Biochemist: Which surface does the binder cover? The target is a FAS1 domain-containing protein from Burkholderiales: MKTHSLPALLFAATLALSAGTANASDLVDTADTSGGFKMFLASVKAAGMTDSLRHQGPFTVFAPSDEAFAKLPEGEVESLMKDKAKLARMLSRHIVPGKLLVAEVKPGPVKTIQGDSIKLTSDNGMITVDGARVTQSDLKADNGVIQVIDKVILP

The starting minibinder is: SFDDLTFDFGNVTEESLERFLEKVKKAKAEGLDIDPKWIKILEELIEMFKEAGDDKERREDVKERLVAFILLLEIQLKKAIRRYRRRNQ

The predicted pose of the binder on its target:
């Protein structure tokens, strides 16, 4: 009779190793570890959308950089910071169902999770989303992909 | 000269917010080119935070918007500090 503590130790070590090598990163984790999305992530939290981005999808997120947020006019900032529902509607224009890699982008309208449309273009390898330029592409997460944009998409 | 125009996001209280507001107002009075609308928005958000009182859900909602706004404001302050230093060099 072989009651092997070795198989149990190996099984436990294998599980720990598998957990240590499984780099499961949702869209929120991916944006956080990439850096430069402090404003986007703070806005997502302020709009009450963090759990959706962690657990739902798959999504394509057109994430404005911190510098992109700095381009917002003061009047728009004022209205967004005073109105949680307006902030959520603005952020929802940045989120499209499905995983859209830049090689798969077709010019034209795409429906957001809000149900309205944003316009994708492709010109000389430059991709835009409602006029916002994609500056870094295909940041992959477990539940989607992030496309970095150089300004905030406004209605 | 304006090196302490940052907010401690680890300590979001009425007192810390009011101290930050006073620092920003003082910097403007000392010549930092800050659009008055940014100060007004900060004042209004701080007032909303105070008015939420013991309503934990509403207070947390306003706190989260304050944090988002102050992050943006710090970017604008950094730009204003650079402009000030160029003009005074």
């Amino acid at each position: 009779m072989k009651t092997h503590s070795l198989p149990a130790l190996l099984f436990a070590a294998t599980l720990a190793l598998s957990a240590g090598t499984a780099n499961a990163s949702d869209l929120v984790d991916t944006a956080d570890t990439s850096g430069g999305f402090k404003m986007f992530l703070a806005s997502v939290k302020a709009a009450g959308m963090t759990d959706s981005l962690r657990h739902q999808g798959p999504f394509t997120v057109f994430a404005p950089s911190d510098e992109a947020f700095a381009k917002l006019p003061e009047g728009e900032v004022e209205s967004l910071m005073k109105d949680k529902a307006k902030l959520a509607r603005m952020l929802s224009r940045h989120i499209v169902p499905g995983k859209l890699l830049v090689a798969e982008v077709k010019p034209g309208p795409v429906k957001t999770i809000q149900g309205d449309s944003i316009k994708l273009t492709s010109d000389n390898g430059m991709i835009t989303v409602d006029g916002a330029r994609v500056t870094q592409s295909d940041l992959k997460a477990d539940n989607g992909v992030i496309q970095v944009i150089d300004k905030v998409i406004l209605p | 000269s304006f090196d302490d125009l940052t907010f401690d996001f680890g300590n979001v209280t009425e007192e810390s917010l009011e101290r930050f507001l006073e620092k920003v107002k003082k910097a403007k009075a000392e010549g930092l080119d800050i659009d008055p609308k940014w100060i007004k928005i900060l004042e209004e958000l701080i007032e909303m935070f105070k008015e939420a009182g013991d309503d934990k859900e509403r207070r947390e909602d306003v706190k989260e918007r304050l944090v988002a706004f102050i992050l943006l404001l710090e970017i604008q302050l950094k730009k204003a500090i650079r402009r000030y230093r160029r003009r005074n060099q």

Structural biologist: Its second and third helices lie across a largely helical patch, with the target's Met39, Phe69, Val77 and Met81 flanked by charged residues. All structures and binding outcomes here are computed, not measured.

Biochemist: The first round is R65K. The binder's Arg65, in helix 3, rests against the target's Met81 and hydrogen-bonds to its backbone.

Structural biologist: Predicted affinity decreases sharply, and no reliable binding arrangement emerges. Lysine keeps the charge, so arginine's reach and hydrogen-bonding geometry probably matter.

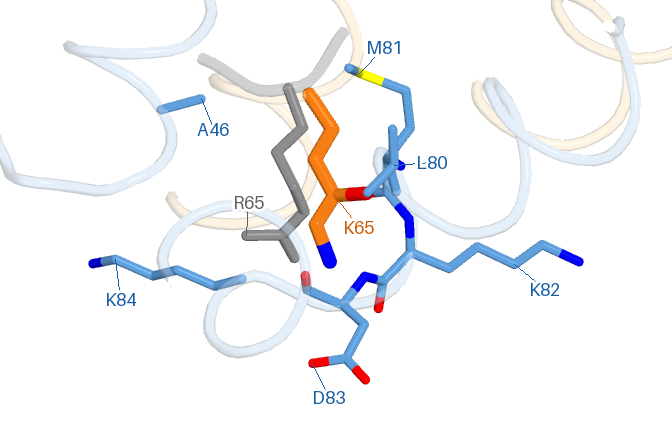
R65K near the target's Met81 and Lys84, with the old side chain gray, the new one orange and target residues blue. Throughout, dashed lines are the polar contacts of just the one model drawn; the description keeps to bonds found in a majority of the models.

Biochemist: What about L45T+A68Q? The binder's Leu45, in helix 2, touches the target's Met81, while its Ala68, in helix 3, meets Ala42 and Met81.

Structural biologist: The pair badly underperforms the starting design in silico, leaving the binder's placement uncertain. Polar groups may suit this greasy patch poorly, though either mutation could be responsible.

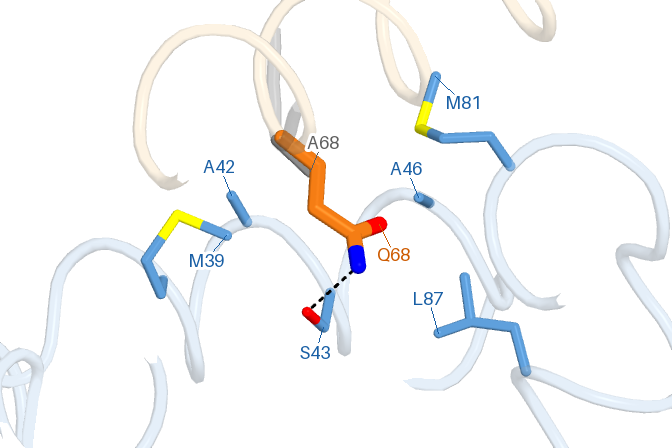
A68Q beside the target's Met39, Ala42 and Met81.

Biochemist: And I75M, where the binder's helix 3 leans on the target's Asp66?

Structural biologist: It is predicted to strengthen binding, and becomes the best design so far. Methionine touches the same residue, so the contacts don't explain the gain; its flexible chain may fit more easily.

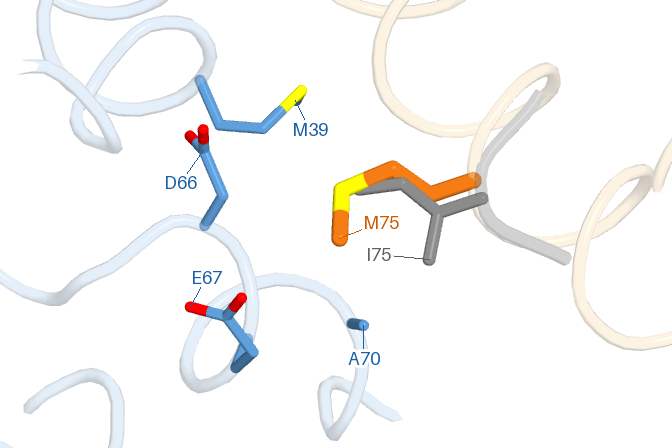
I75M near the target's Asp66 and Ala70.

Biochemist: Building on that, R65W+L71W? The binder's Arg65 touches the target's Met81 and Lys84, and its Leu71, also in helix 3, touches Met39.

Structural biologist: This is computed to be unfavorable, and the binder sits differently. Trp65 lies against the target's Met39, Ala42, Ser43, Phe69, Val77 and Met81, and Trp71 against Lys38. The new packing may not repay the lost backbone hydrogen bond, but the mutations' effects can't be separated.

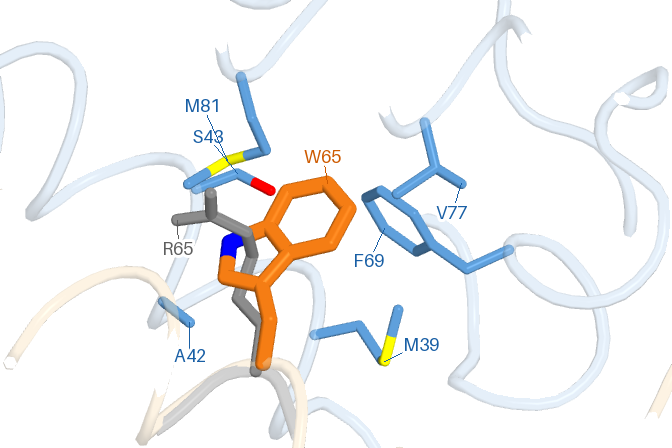
R65W among the target's Met39, Phe69 and Met81, with the old binder laid onto the new pose.

Biochemist: How does L72F fare? The binder's Leu72 contacts the target's Met39 and Val77.

Structural biologist: It is predicted to be tolerated, without benefit, so leucine stays. The ring keeps both partners and adds the target's Ala70, while the binder's Arg65 loses its packing against Met81. Either hydrophobic side chain seems to fit.

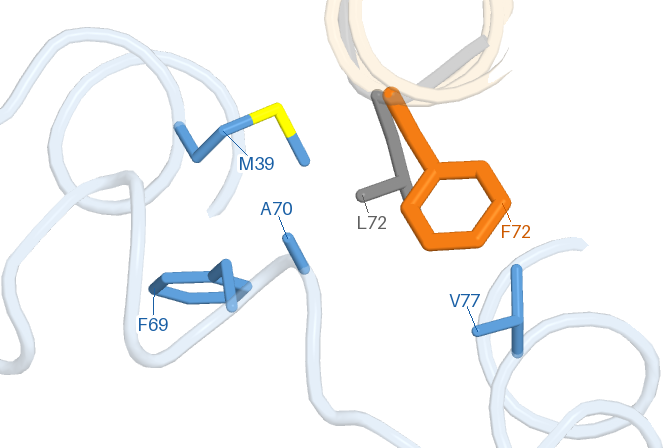
L72F beside the target's Met39, Ala70 and Val77.

Biochemist: And the same swap next door, L71F, at the leucine touching the target's Met39?

Structural biologist: That is predicted to be very damaging, with no trustworthy model of the complex. A rigid ring may fit poorly in this arrangement.

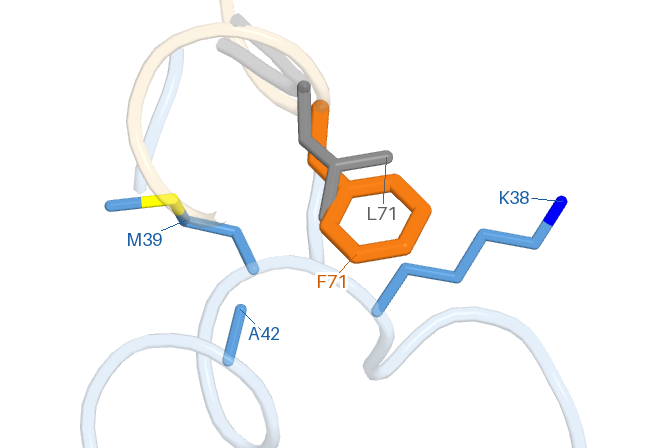
L71F near the target's Lys38, Met39 and Ala42.

Biochemist: R65L alters the binder's arginine that bonds to the target's Met81 backbone. What follows?

Structural biologist: Predicted affinity decreases steeply, and the binder finds no convincing position. Leucine cannot make that side-chain hydrogen bond; with lysine also falling short, neither greasiness nor charge alone appears sufficient.

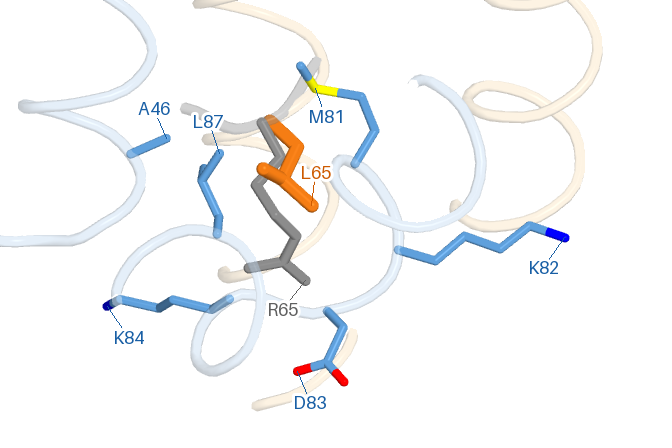
R65L beside the target's Met81 and Lys84.

Biochemist: What of K79N, at a binder lysine in helix 3 that only grazes the target's Ala70?

Structural biologist: Predicted affinity is essentially unchanged, and lysine is retained. Asparagine makes no consistent contact, suggesting that this position contributes little here.

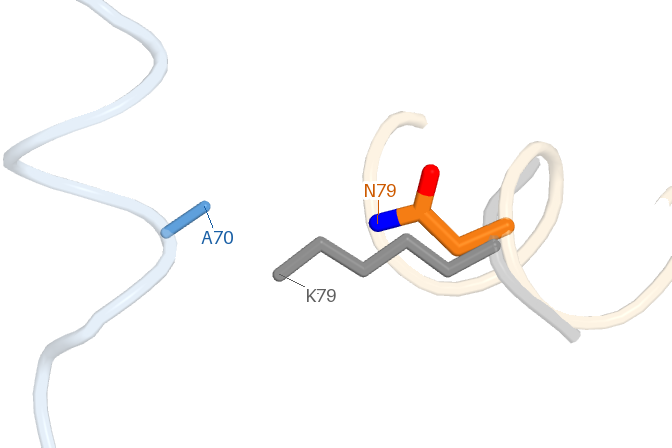
K79N near the target's Ala70.

Biochemist: Then D35G? The binder's Asp35 sits in a loop, close to the target's Glu74.

Structural biologist: It greatly outperforms the I75M design in silico and joins that mutation in the best design so far. Glycine hardly reaches Glu74, and some packing disappears at the binder's Glu44, Asp61 and Arg65. Relief of repulsion between negative charges is the likely benefit, perhaps helped by loop flexibility.

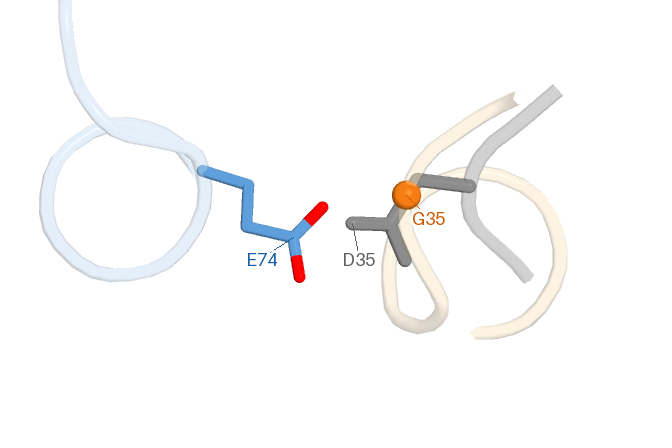
D35G beside the target's Glu74.

Biochemist: And G35N+Q76Y? That glycine skims the target's Glu74, while the binder's Gln76, in helix 3, hydrogen-bonds to the target's Ala70 backbone.

Structural biologist: Together they are predicted to weaken binding, so both are dropped. Asn35 hydrogen-bonds to Glu74 and the packing lost last round returns, but Tyr76 has no stable partner. Losing glutamine's bond or glycine's flexibility could account for it.

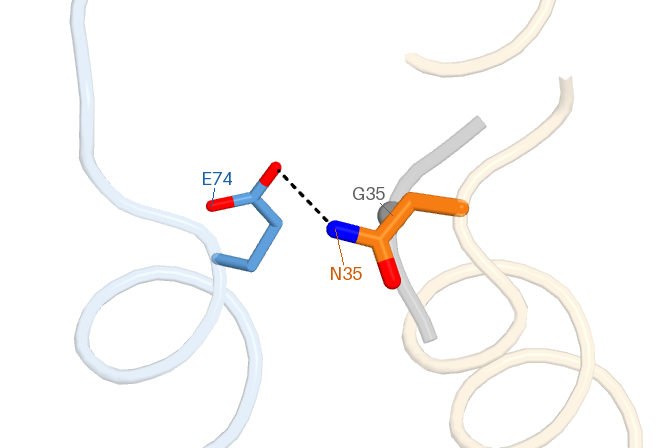
G35N next to the target's Glu74.

Biochemist: Next is W38F. The binder's Trp38, in helix 2, hydrogen-bonds to the target's Glu74 and lies against it and Val77.

Structural biologist: The change is computed to be neutral, and tryptophan remains. Phenylalanine keeps only the Glu74 packing, but the binder's Lys37 gains a backbone hydrogen bond with Glu74 and its Ile41 reaches Val77. Those neighbors may compensate.

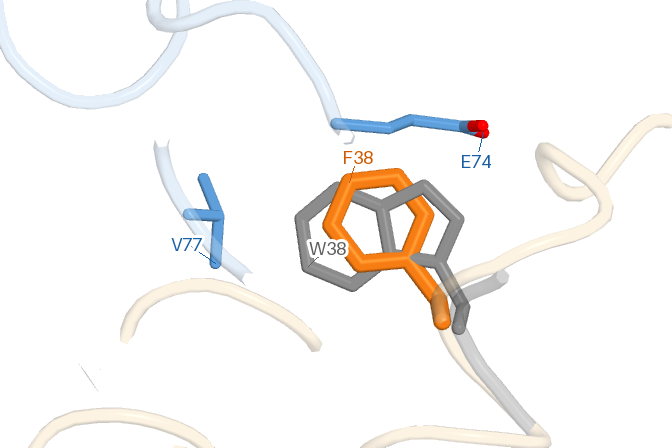
W38F beside the target's Glu74 and Val77.

Biochemist: What does F69I do? The binder's own Phe69, in helix 3, covers the target's Val77 and Met81.

Structural biologist: It is predicted to weaken binding severely. Isoleucine retains Met81 but loses Val77, so the longer, flat ring is probably needed to span them.

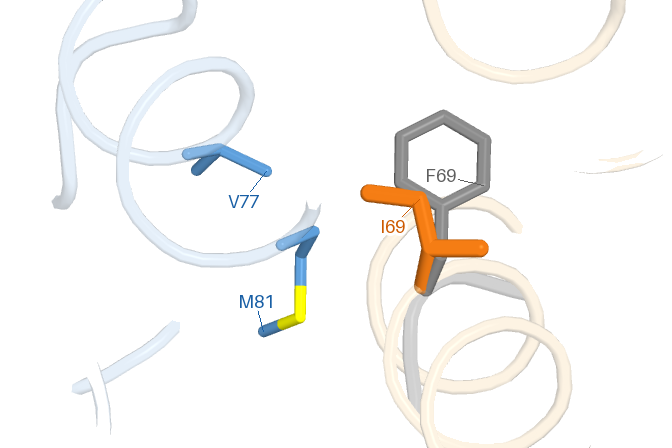
F69I near the target's Val77 and Met81.

Biochemist: How about E64S+A68F? In helix 3, the binder's Glu64 touches the target's Lys45 and Ala46, and its Ala68 touches Ala42.

Structural biologist: The combination is predicted to be advantageous, and both mutations enter the best design so far. Ser64 keeps the same partners, while Phe68 nestles among the target's Met39, Ala42, Ser43, Phe69, Met81 and Leu87. Filling that hydrophobic hollow plausibly outweighs a lost salt bridge between the binder's Glu44 and the target's Lys82, although neither mutation appears alone.

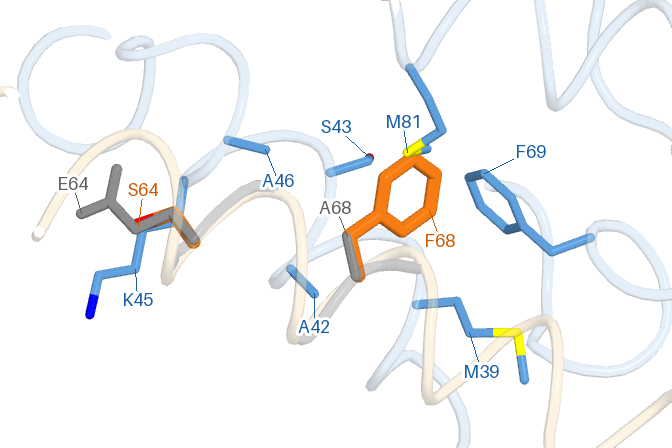
A68F and E64S near the target's Met39, Ala42, Lys45 and Met81.

Biochemist: Now K37R+L71E. The binder's Lys37, in helix 2, contacts the target's Glu74 and forms a salt bridge with Glu78; its Leu71 touches the target's Lys38 and Met39.

Structural biologist: Predicted affinity decreases, so neither is kept. Arg37 preserves the salt bridge and Glu71 forms one with the target's Lys38, but both Glu71 and the binder's Phe68 lose Met39. Uncovering that methionine may be the cost, though arginine could contribute.

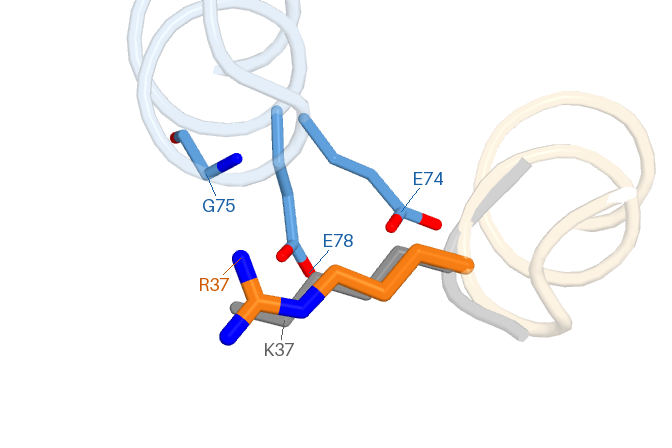
K37R beside the target's Glu74 and Glu78.

Biochemist: And I41K, where the binder's helix 2 meets the target's Glu78 and Met81?

Structural biologist: It is computed to be highly unfavorable. Lysine still touches Met81 and hydrogen-bonds to its backbone, but the binder's Leu45 loses Met81 and its Lys37 loses Glu74. A charge here seems to disturb the surrounding packing.

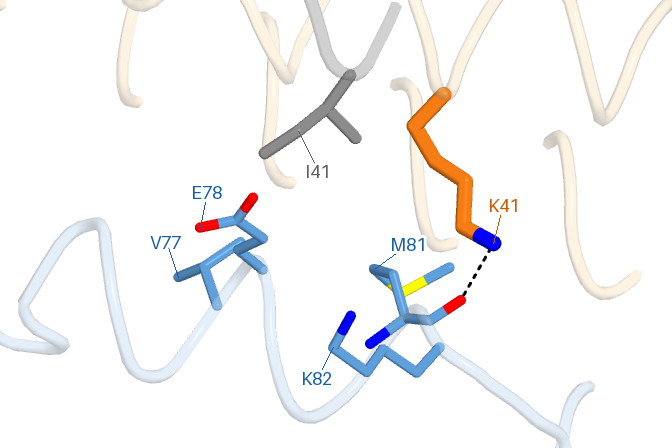
I41K near the target's Glu78 and Met81.

Biochemist: What about W38K? The binder's Trp38 lies against the target's Glu74 and Val77, with a backbone hydrogen bond to Glu74.

Structural biologist: It underperforms by a wide margin in silico. The new lysine forms a salt bridge with Glu74 but leaves Val77, and the binder's Lys37 and Gln76 lose their polar links to the target. Since phenylalanine is tolerated, an aromatic ring apparently matters more than charge pairing.

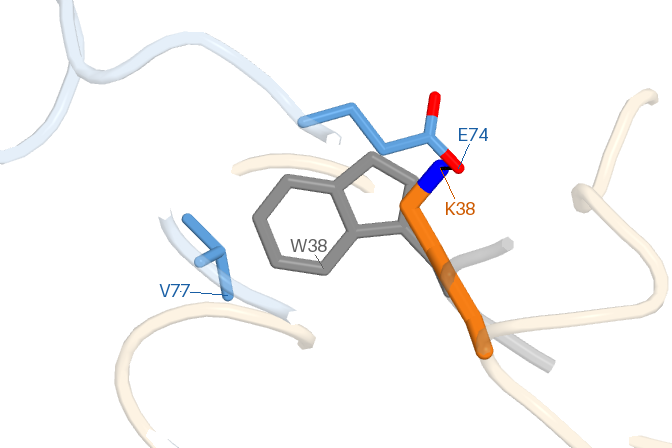
W38K beside the target's Glu74 and Val77.

Biochemist: Which design is best overall?

Structural biologist: The one carrying D35G+E64S+A68F+I75M, which has a confidently modelled interface and far outperforms the start in silico: SFDDLTFDFGNVTEESLERFLEKVKKAKAEGLDIGPKWIKILEELIEMFKEAGDDKERREDVKSRLVFFILLLEMQLKKAIRRYRRRNQ

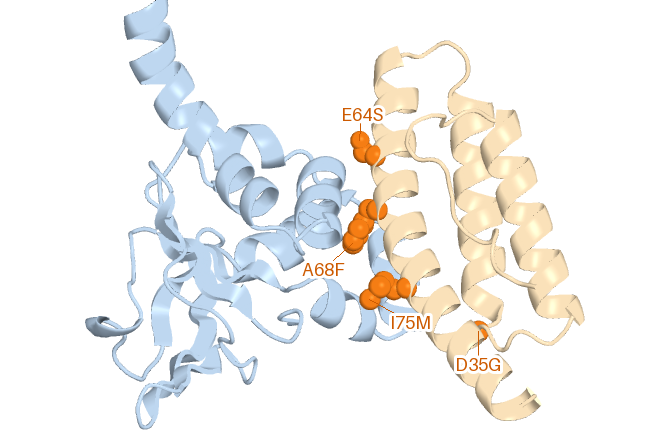
The final complex, with the target pale blue, the binder pale orange and side chains differing from the start as orange spheres.

Biochemist: So what does this target want from a binder?

Structural biologist: The predictions favor hydrophobic cover over the target's Met39, Val77 and Met81. On the binder, that means aromatic rings at 38 and 69, isoleucine at 41, leucine at 71, leucine or phenylalanine at 72 and methionine at 75. Phe68 is favored together with Ser64. They also favor arginine at 65, bonding to the target's Met81 backbone, and glycine at 35. Keeping Leu45 and Gln76 looks prudent, though each changes only alongside another mutation.

They disfavor an acidic residue at 35 facing the target's Glu74, phenylalanine at 71, a smaller branched side chain at 69, and trading hydrophobic packing for charge at 38 or 41, even when a new salt bridge or hydrogen bond forms.